Minibinder side chains against a bacterial LysR-type HTH protein

The site on this bacterial HTH LysR-type domain-containing protein posed a problem of mixed chemistry. Its helices presented leucine, isoleucine and valine among glutamates, histidines and basic residues, so a binder had to cover nonpolar surface without stranding polar groups away from water. All structures and shifts in binding described here were computed, not measured.

Target sequence: MNLAQINYFLALCEAGTFTGAAAICGISQQSLSAAIRRLEHELGRPLFNRGRPVRLSPLGEAVKPHFDAILREIDKVHQLSSEHITHSGNDQGREADPSDGVTCARR

Starting binder, a 64-residue pair of helices: MSEEELKELKKYIDEALKTFQKHLIELKKIVKKYNGGGSKRVIKFLKRILKDFIELKIEVMKNA

Modelled complex:
Amino acid sequence: MNLAQINYFLALCEAGTFTGAAAICGISQQSLSAAIRRLEHELGRPLFNRGRPVRLSPLGEAVKPHFDAILREIDKVHQLSSEHITHSGNDQGREADPSDGVTCARR
Amino acid sequence: MSEEELKELKKYIDEALKTFQKHLIELKKIVKKYNGGGSKRVIKFLKRILKDFIELKIEVMKNA
Repeated sequence: MNLAQINYFLALCEAGTFTGAAAICGISQQSLSAAIRRLEHELGRPLFNRGRPVRLSPLGEAVKPHFDAILREIDKVHQLSSEHITHSGNDQGREADPSDGVTCARR
Repeated sequence: MSEEELKELKKYIDEALKTFQKHLIELKKIVKKYNGGGSKRVIKFLKRILKDFIELKIEVMKNA
């Protein structure tokens, strides 16, 4: 599990379609769908119901506001940390996250 | 970094920690309700991120 999976979940909530969410995140629809399936596997239940438009499941509705708030706080702190800690210009020595699924926020 | 900027950074990190902890508690309740406590990996992951926030706060305090 990683932050990208949660970011993609929230992008899908906003866009209402897998294609639209993939465009927001700058990844393929296949990568977005795979990331959502991995997150659903980690939670043990679907986050979205099948059909058109894409709709949140009961679990999806319950977790969405908390995932949204947590990612907002992460983004705020990362922005400030970047300004404070990375005086040498970047973070090459840290987790240099090599994940194929680049988060919409990127880190 | 000026004292004003450092004071604002400390306040901001403290508020972020409180908000994160609040929503993590709610997520733990939701995961337990829907999965009967089976999906501990999500909670473990988010707890690790919270620990990183605490370590960042400590690092900021050292550099003040």

Each design was made from the incumbent, the best binder up to that point, and compared with it. Changed residues always belonged to the binder, and the residues they touched to the target.

The first design carried Tyr34→Lys. This helix 1 tyrosine lay against target Arg45, Pro58 and Leu59, with a backbone hydrogen bond to Arg45. The calculation strongly disfavored the change. The variant could not be placed reliably, probably because a flexible, charged chain was a poor substitute for a ring covering proline and leucine.

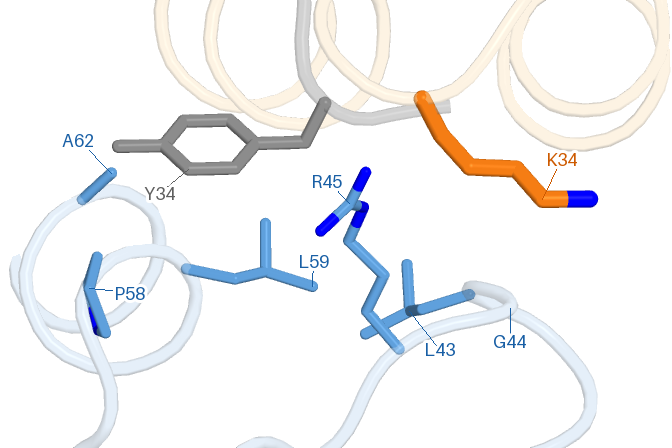
Tyr34→Lys is overlaid on the earlier pose near target Arg45, Pro58 and Leu59, with the old side chain gray, the new one orange and target residues blue. Here and below, any dashes link polar atoms that lie close in one sampled model; some don't hold up in repeat predictions, and the text doesn't count them.

Phe53→Arg replaced a helix 2 ring that touched target Glu73, Ile74 and Val77. Binding was predicted to weaken. Arginine kept only the Ile74 contact and formed no salt bridge with Glu73, suggesting that nonpolar coverage mattered more here than the nearby charge.

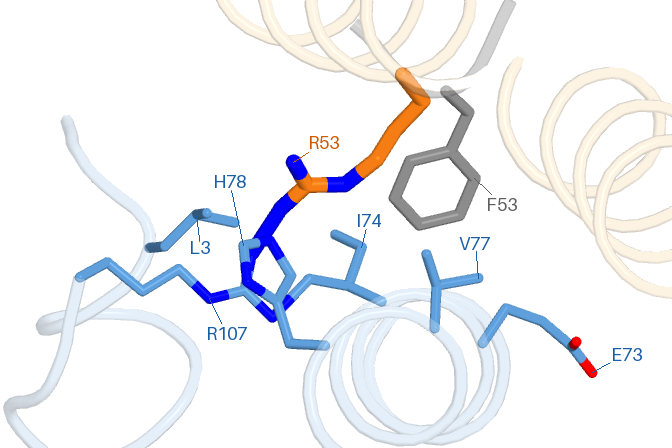
Phe53→Arg is shown with target Glu73, Ile74 and Val77.

Thr19→Leu + Tyr34→Thr altered a contact with target Glu73 along with the ring over Pro58 and Leu59. The pair was heavily disfavored by the calculation, and no dependable complex emerged. Losing the ring was the likelier cause, given the earlier lysine result, though the two changes were not separated.

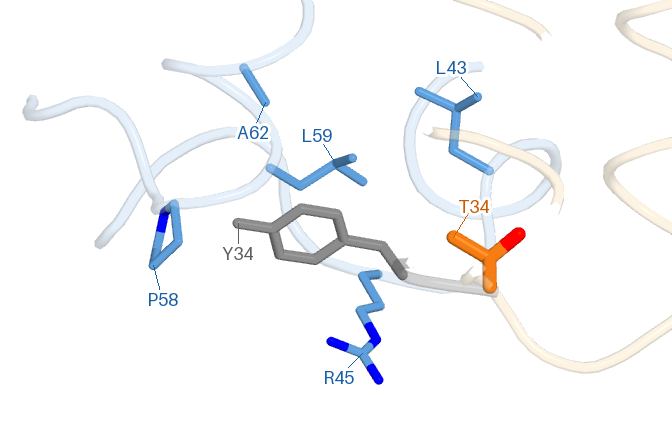
Tyr34→Thr is shown with target Arg45, Pro58 and Leu59.

In Ala16→Val + Leu24→Ser + Leu27→Trp, the alanine had grazed target Glu73 and Val77, Leu24 had grazed Ile70, and Leu27 had rested against Val63, His66 and Phe67. Predicted binding weakened sharply. Without a trustworthy model the cause stayed uncertain, but tryptophan may have been too bulky for the leucine's place.

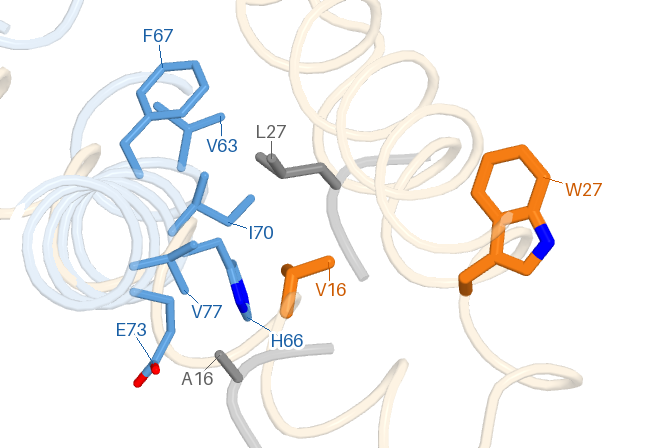
Leu27→Trp and Ala16→Val are overlaid on the earlier pose near target Val63, His66, Phe67, Glu73 and Val77.

Thr19→Val + His23→Asn changed neighboring turns of helix 1. The threonine touched target Glu73, while the histidine hydrogen-bonded to His66 and contacted Ala69 and Ile70. The calculation favored this design, and it became the incumbent. Valine stayed against Glu73, and asparagine kept the hydrogen bond and the Ile70 contact while giving up Ala69. Binder Leu24, Arg41 and Phe45 gained target Ile70, His41 and Leu39 respectively, although binder Val42 and Phe45 lost other contacts. The smaller hydrogen-bonding residue may have let the helices settle better, but neither change was tested alone.

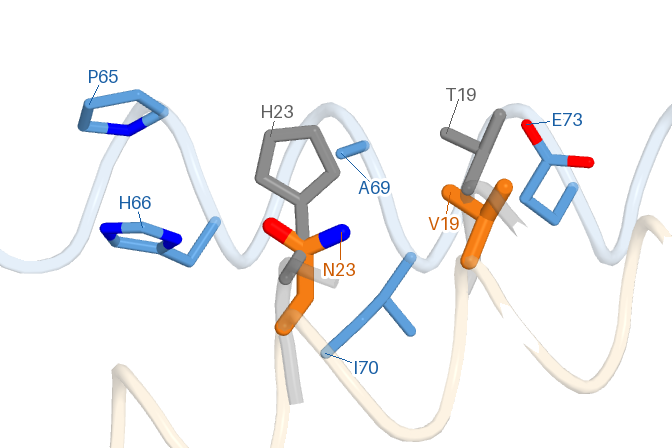
His23→Asn and Thr19→Val are shown with target His66, Ala69, Ile70 and Glu73.

Tyr34→Val + Phe45→Asn + Val60→Gln replaced the ring over target Pro58 and Leu59, a second ring against Leu39, Glu42 and Leu43, and a valine beside Ser81. This was predicted to weaken binding greatly. Asn45 and Gln60 made hydrogen bonds to target Glu42 and Ser81, and Val34 touched only Arg45. The new polar bonds apparently could not pay for uncovering two nonpolar patches.

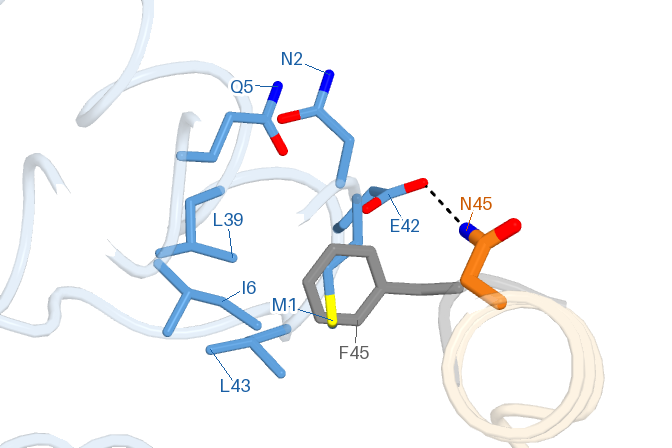
Phe45→Asn is shown with target Met1, Leu39, Glu42 and Leu43.

Tyr34→Glu + Val42→Pro + Leu56→Lys changed the same tyrosine, a valine against target Leu43, and a leucine against Val77 and His78. The calculation strongly disfavored the combination. Glutamate kept the backbone bond to target Arg45 but lost Pro58, and lysine only brushed His78. Proline still reached Leu43, though it may have strained helix 2, compounding the loss of nonpolar contact.

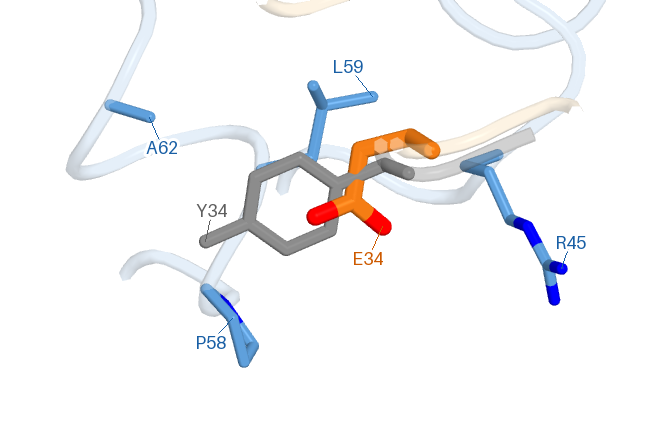
Tyr34→Glu is shown with target Arg45, Pro58 and Leu59.

Ile30→Tyr changed a residue that sat against target Ala62. Much weaker binding was predicted, and the binder had no reliable placement. An alanine lets a neighboring helix approach closely, so there was probably too little room for tyrosine.

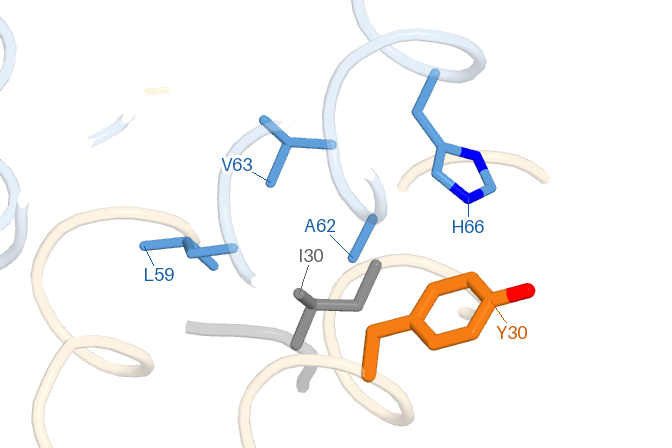
Ile30→Tyr is shown with target Leu59, Ala62, Val63 and His66.

For Met1→Tyr + Arg41→Ser + Arg48→Asp, the binder's methionine had touched target His84, Arg41 had lain along His41 and Glu42, and Arg48 had bonded to Asn2 and formed a salt bridge with Glu42. The design was disfavored by the calculation. Tyrosine retained His84 and serine retained Glu42, but aspartate found no steady partner, and binder Phe45 moved from its patch to target Ile6. Reversing a charge beside Glu42 plausibly contributed.

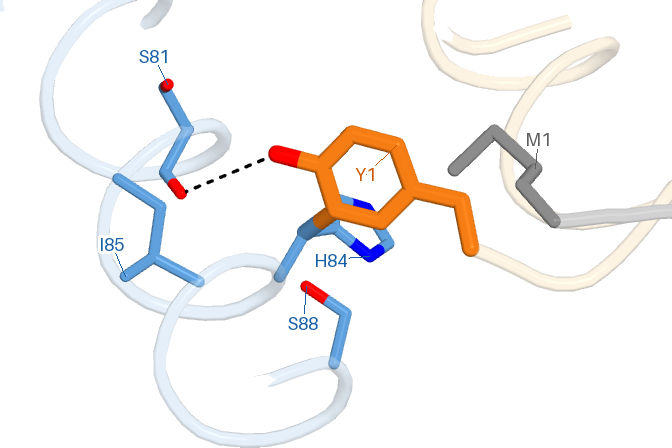
Binder Met1→Tyr is shown with target Ser81, His84 and Ile85.

Met1→Ala + Leu9→Ile + Leu56→Glu involved contacts with target His84, with Leu80, and with Val77 and His78, in that order. The changes were predicted to weaken binding. Alanine and isoleucine made only glancing contact, while glutamate hydrogen-bonded to His78 but left Val77. Thinner nonpolar coverage along this target helix was a likely reason.

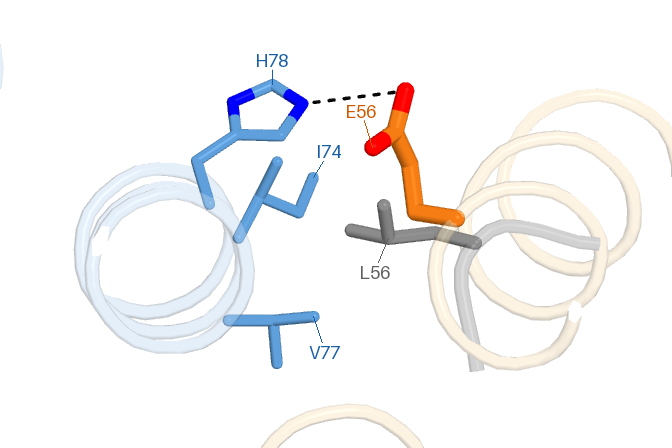
Leu56→Glu is shown with target Ile74, Val77 and His78.

Leu24→Trp + Asp52→Ser replaced a leucine against target Ile70 and an aspartate just within reach of target Met1, Asn2 and Leu3. The calculation disfavored it by a wide margin. Neither new residue held a steady contact, binder Phe20 lost target Ile74, and binder Arg48 lost its salt bridge. These scattered losses suggested a disturbance spreading beyond the changed positions.

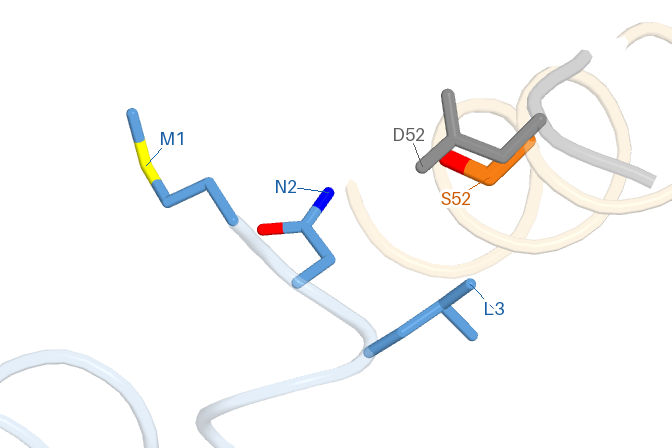
Asp52→Ser is shown with target Met1, Asn2 and Leu3.

Phe45→His + Ala64→Val changed the ring on target Leu39, Glu42 and Leu43, and a terminal residue with no lasting contact. Predicted binding was far weaker, and the complex could not be modelled with confidence. The more polar histidine ring was the likelier cause, being less suited to a pair of leucines.

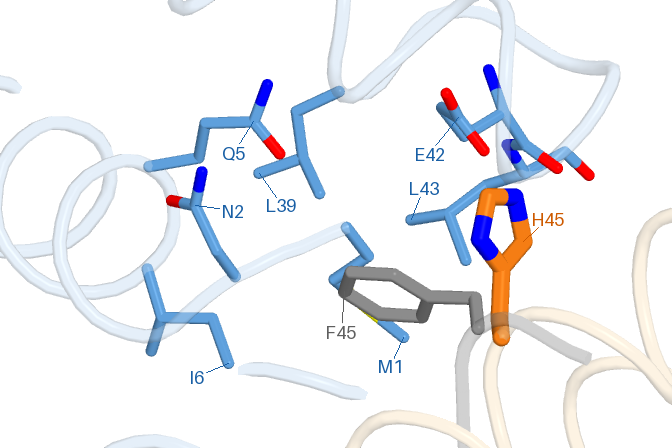
Phe45→His is shown with target Leu39, Glu42 and Leu43.

In Leu27→Lys + Ile49→Phe + Val60→Asn, the leucine had met target Val63, His66 and Phe67, the isoleucine Ile6, and the valine Ser81. The calculation strongly disfavored the set and gave no dependable arrangement. Burying a lysine or crowding in a phenylalanine could each have been responsible.

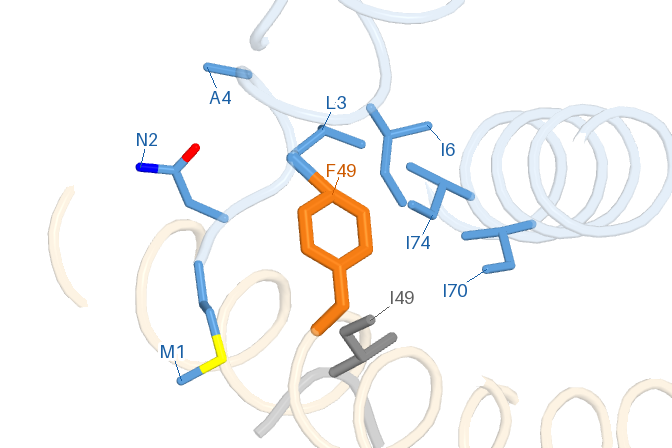
Ile49→Phe is shown with target Leu3, Ile6, Ile70 and Ile74.

Ile30→Val + Tyr34→Arg altered the neighboring contacts with target Ala62 and with Arg45, Pro58 and Leu59. Binding was predicted to weaken substantially, and the binder's position was left uncertain. Arginine removed the ring and may have brought like charge near target Arg45, while the valine's share was unknown.

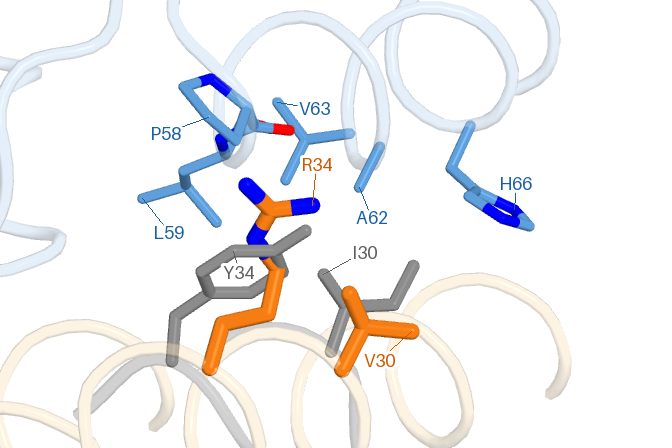
Tyr34→Arg and Ile30→Val are overlaid on the earlier pose near target Pro58, Leu59 and Ala62.

Asp52→Glu added one methylene to the acid that skimmed target Met1, Asn2 and Leu3. It was predicted to strengthen binding greatly, and the design became the incumbent. Glutamate hydrogen-bonded to both the backbone and side chain of target Asn2 and lay against Leu3. Binder Phe20 also gained target Glu73, and binder Leu56 gained Ile74. Since the charge was unchanged, the benefit most likely came from extra reach.

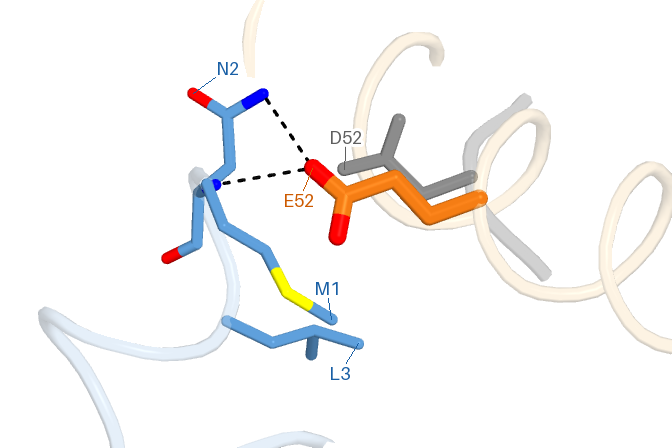
Asp52→Glu is shown with target Met1, Asn2 and Leu3.

Glu26→Pro + Ile30→Val + Phe45→Tyr changed the residues against target His66 and Ala62, along with a ring that now touched Asn2, Ile6, Leu39, Glu42 and Leu43. This design was heavily disfavored by the calculation. Proline and valine kept their partners, but the binder shifted, and tyrosine moved to the target's first three residues, bonding to the Leu3 backbone. Either a proline-distorted helix or the vacated leucine patch could explain the result.

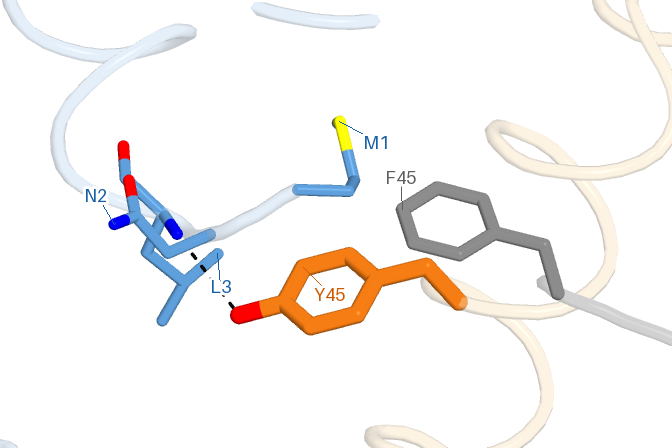
Phe45→Tyr is shown near target Met1, Asn2 and Leu3, with the old binder overlaid on the new pose.

In Ala16→Arg + Lys28→Ala + Tyr34→Phe, Ala16 had touched target Glu73, the lysine had no steady partner, and the tyrosine had covered Pro58 and Leu59. The calculation favored the design, making it the incumbent. Arginine formed a salt bridge with target Glu73 and reached Val77 and Lys76, despite the latter's like charge. Phenylalanine kept the backbone bond to target Arg45, which needed no hydroxyl, and contacted Arg45, Pro58, Leu59 and Ala62. Binder Tyr12 and Val60 lost target Lys76 and Ser81. The salt bridge and the ring's broader contact were both plausible gains, but credit could not be divided.

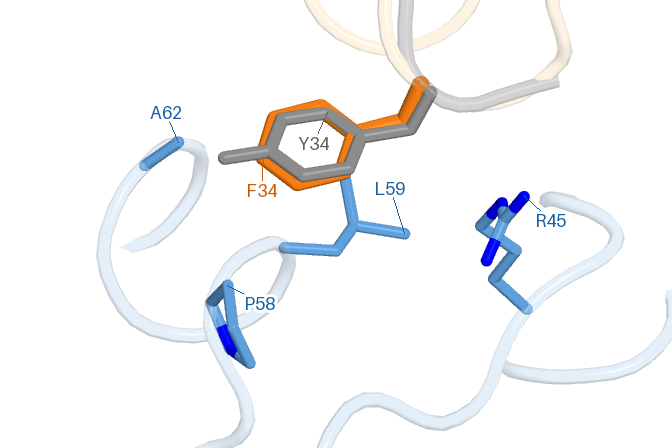
Tyr34→Phe is shown with target Arg45, Pro58, Leu59 and Ala62.

Arg48→Leu + Phe53→Tyr changed the salt-bridge partner of target Glu42 and the ring against Glu73, Ile74 and Val77. Weaker binding was predicted. Leucine merely grazed target Asn2, and tyrosine kept Ile74 and Val77 but lost Glu73. The missing salt bridge probably mattered, and the added hydroxyl may have too.

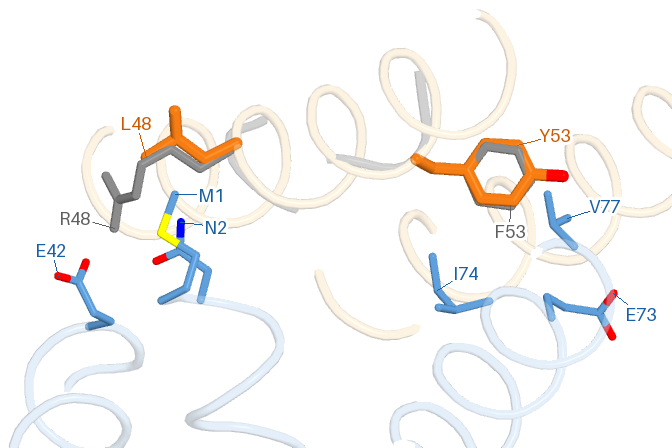
Phe53→Tyr and Arg48→Leu are shown with target Asn2, Glu42, Glu73, Ile74 and Val77.

Val19→Gln placed a polar side chain where valine touched target Glu73. Predicted binding was essentially unchanged, and the incumbent stayed. Glutamine made the same contact, suggesting that this position tolerated either kind of side chain.

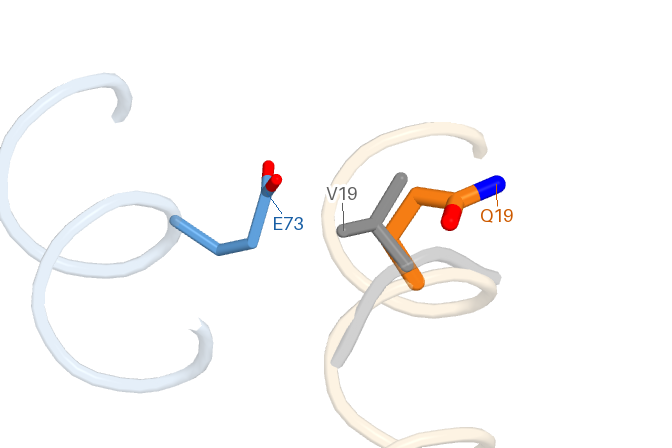
Val19→Gln is shown with target Glu73.

The best design overall carried Ala16→Arg + Thr19→Val + His23→Asn + Lys28→Ala + Tyr34→Phe + Asp52→Glu. The calculation strongly favored it over the start and modelled its interface confidently.

Final sequence: MSEEELKELKKYIDERLKVFQKNLIELAKIVKKFNGGGSKRVIKFLKRILKEFIELKIEVMKNA

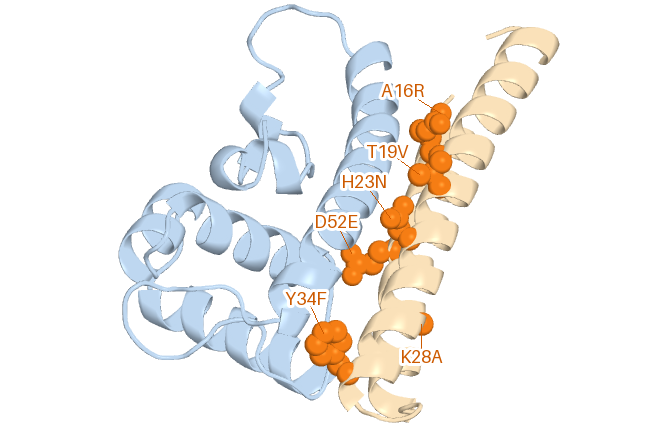
The whole final complex is shown with the target pale blue, the binder pale orange and side chains that differ from the start as orange spheres.

The predictions favored a binder that covered the target's nonpolar patches with closely fitted side chains. On helix 1, this meant an aromatic ring at position 34 over target Pro58 and Leu59, isoleucine at 30 against Ala62, and leucines at 24 and 27 against Ile70, Val63 and Phe67. On helix 2, it meant phenylalanine at 45 on target Leu39 and Leu43, with phenylalanine at 53 and leucine at 56 on Ile74 and Val77. Among these positions, only 30, 34 and 53 were probed by single changes.

Around that core, the predictions favored polar residues that could reach a partner, most clearly glutamate at binder position 52 beside the target's amino terminus. Combined changes also supported asparagine at 23 for target His66, arginine at 16 for Glu73 and arginine at 48 for Glu42, while position 19 accepted valine or glutamine. The features to avoid, judging from the disfavored designs, were charged or polar replacements in the nonpolar core, large rings in place of its aliphatic residues, and proline within either helix.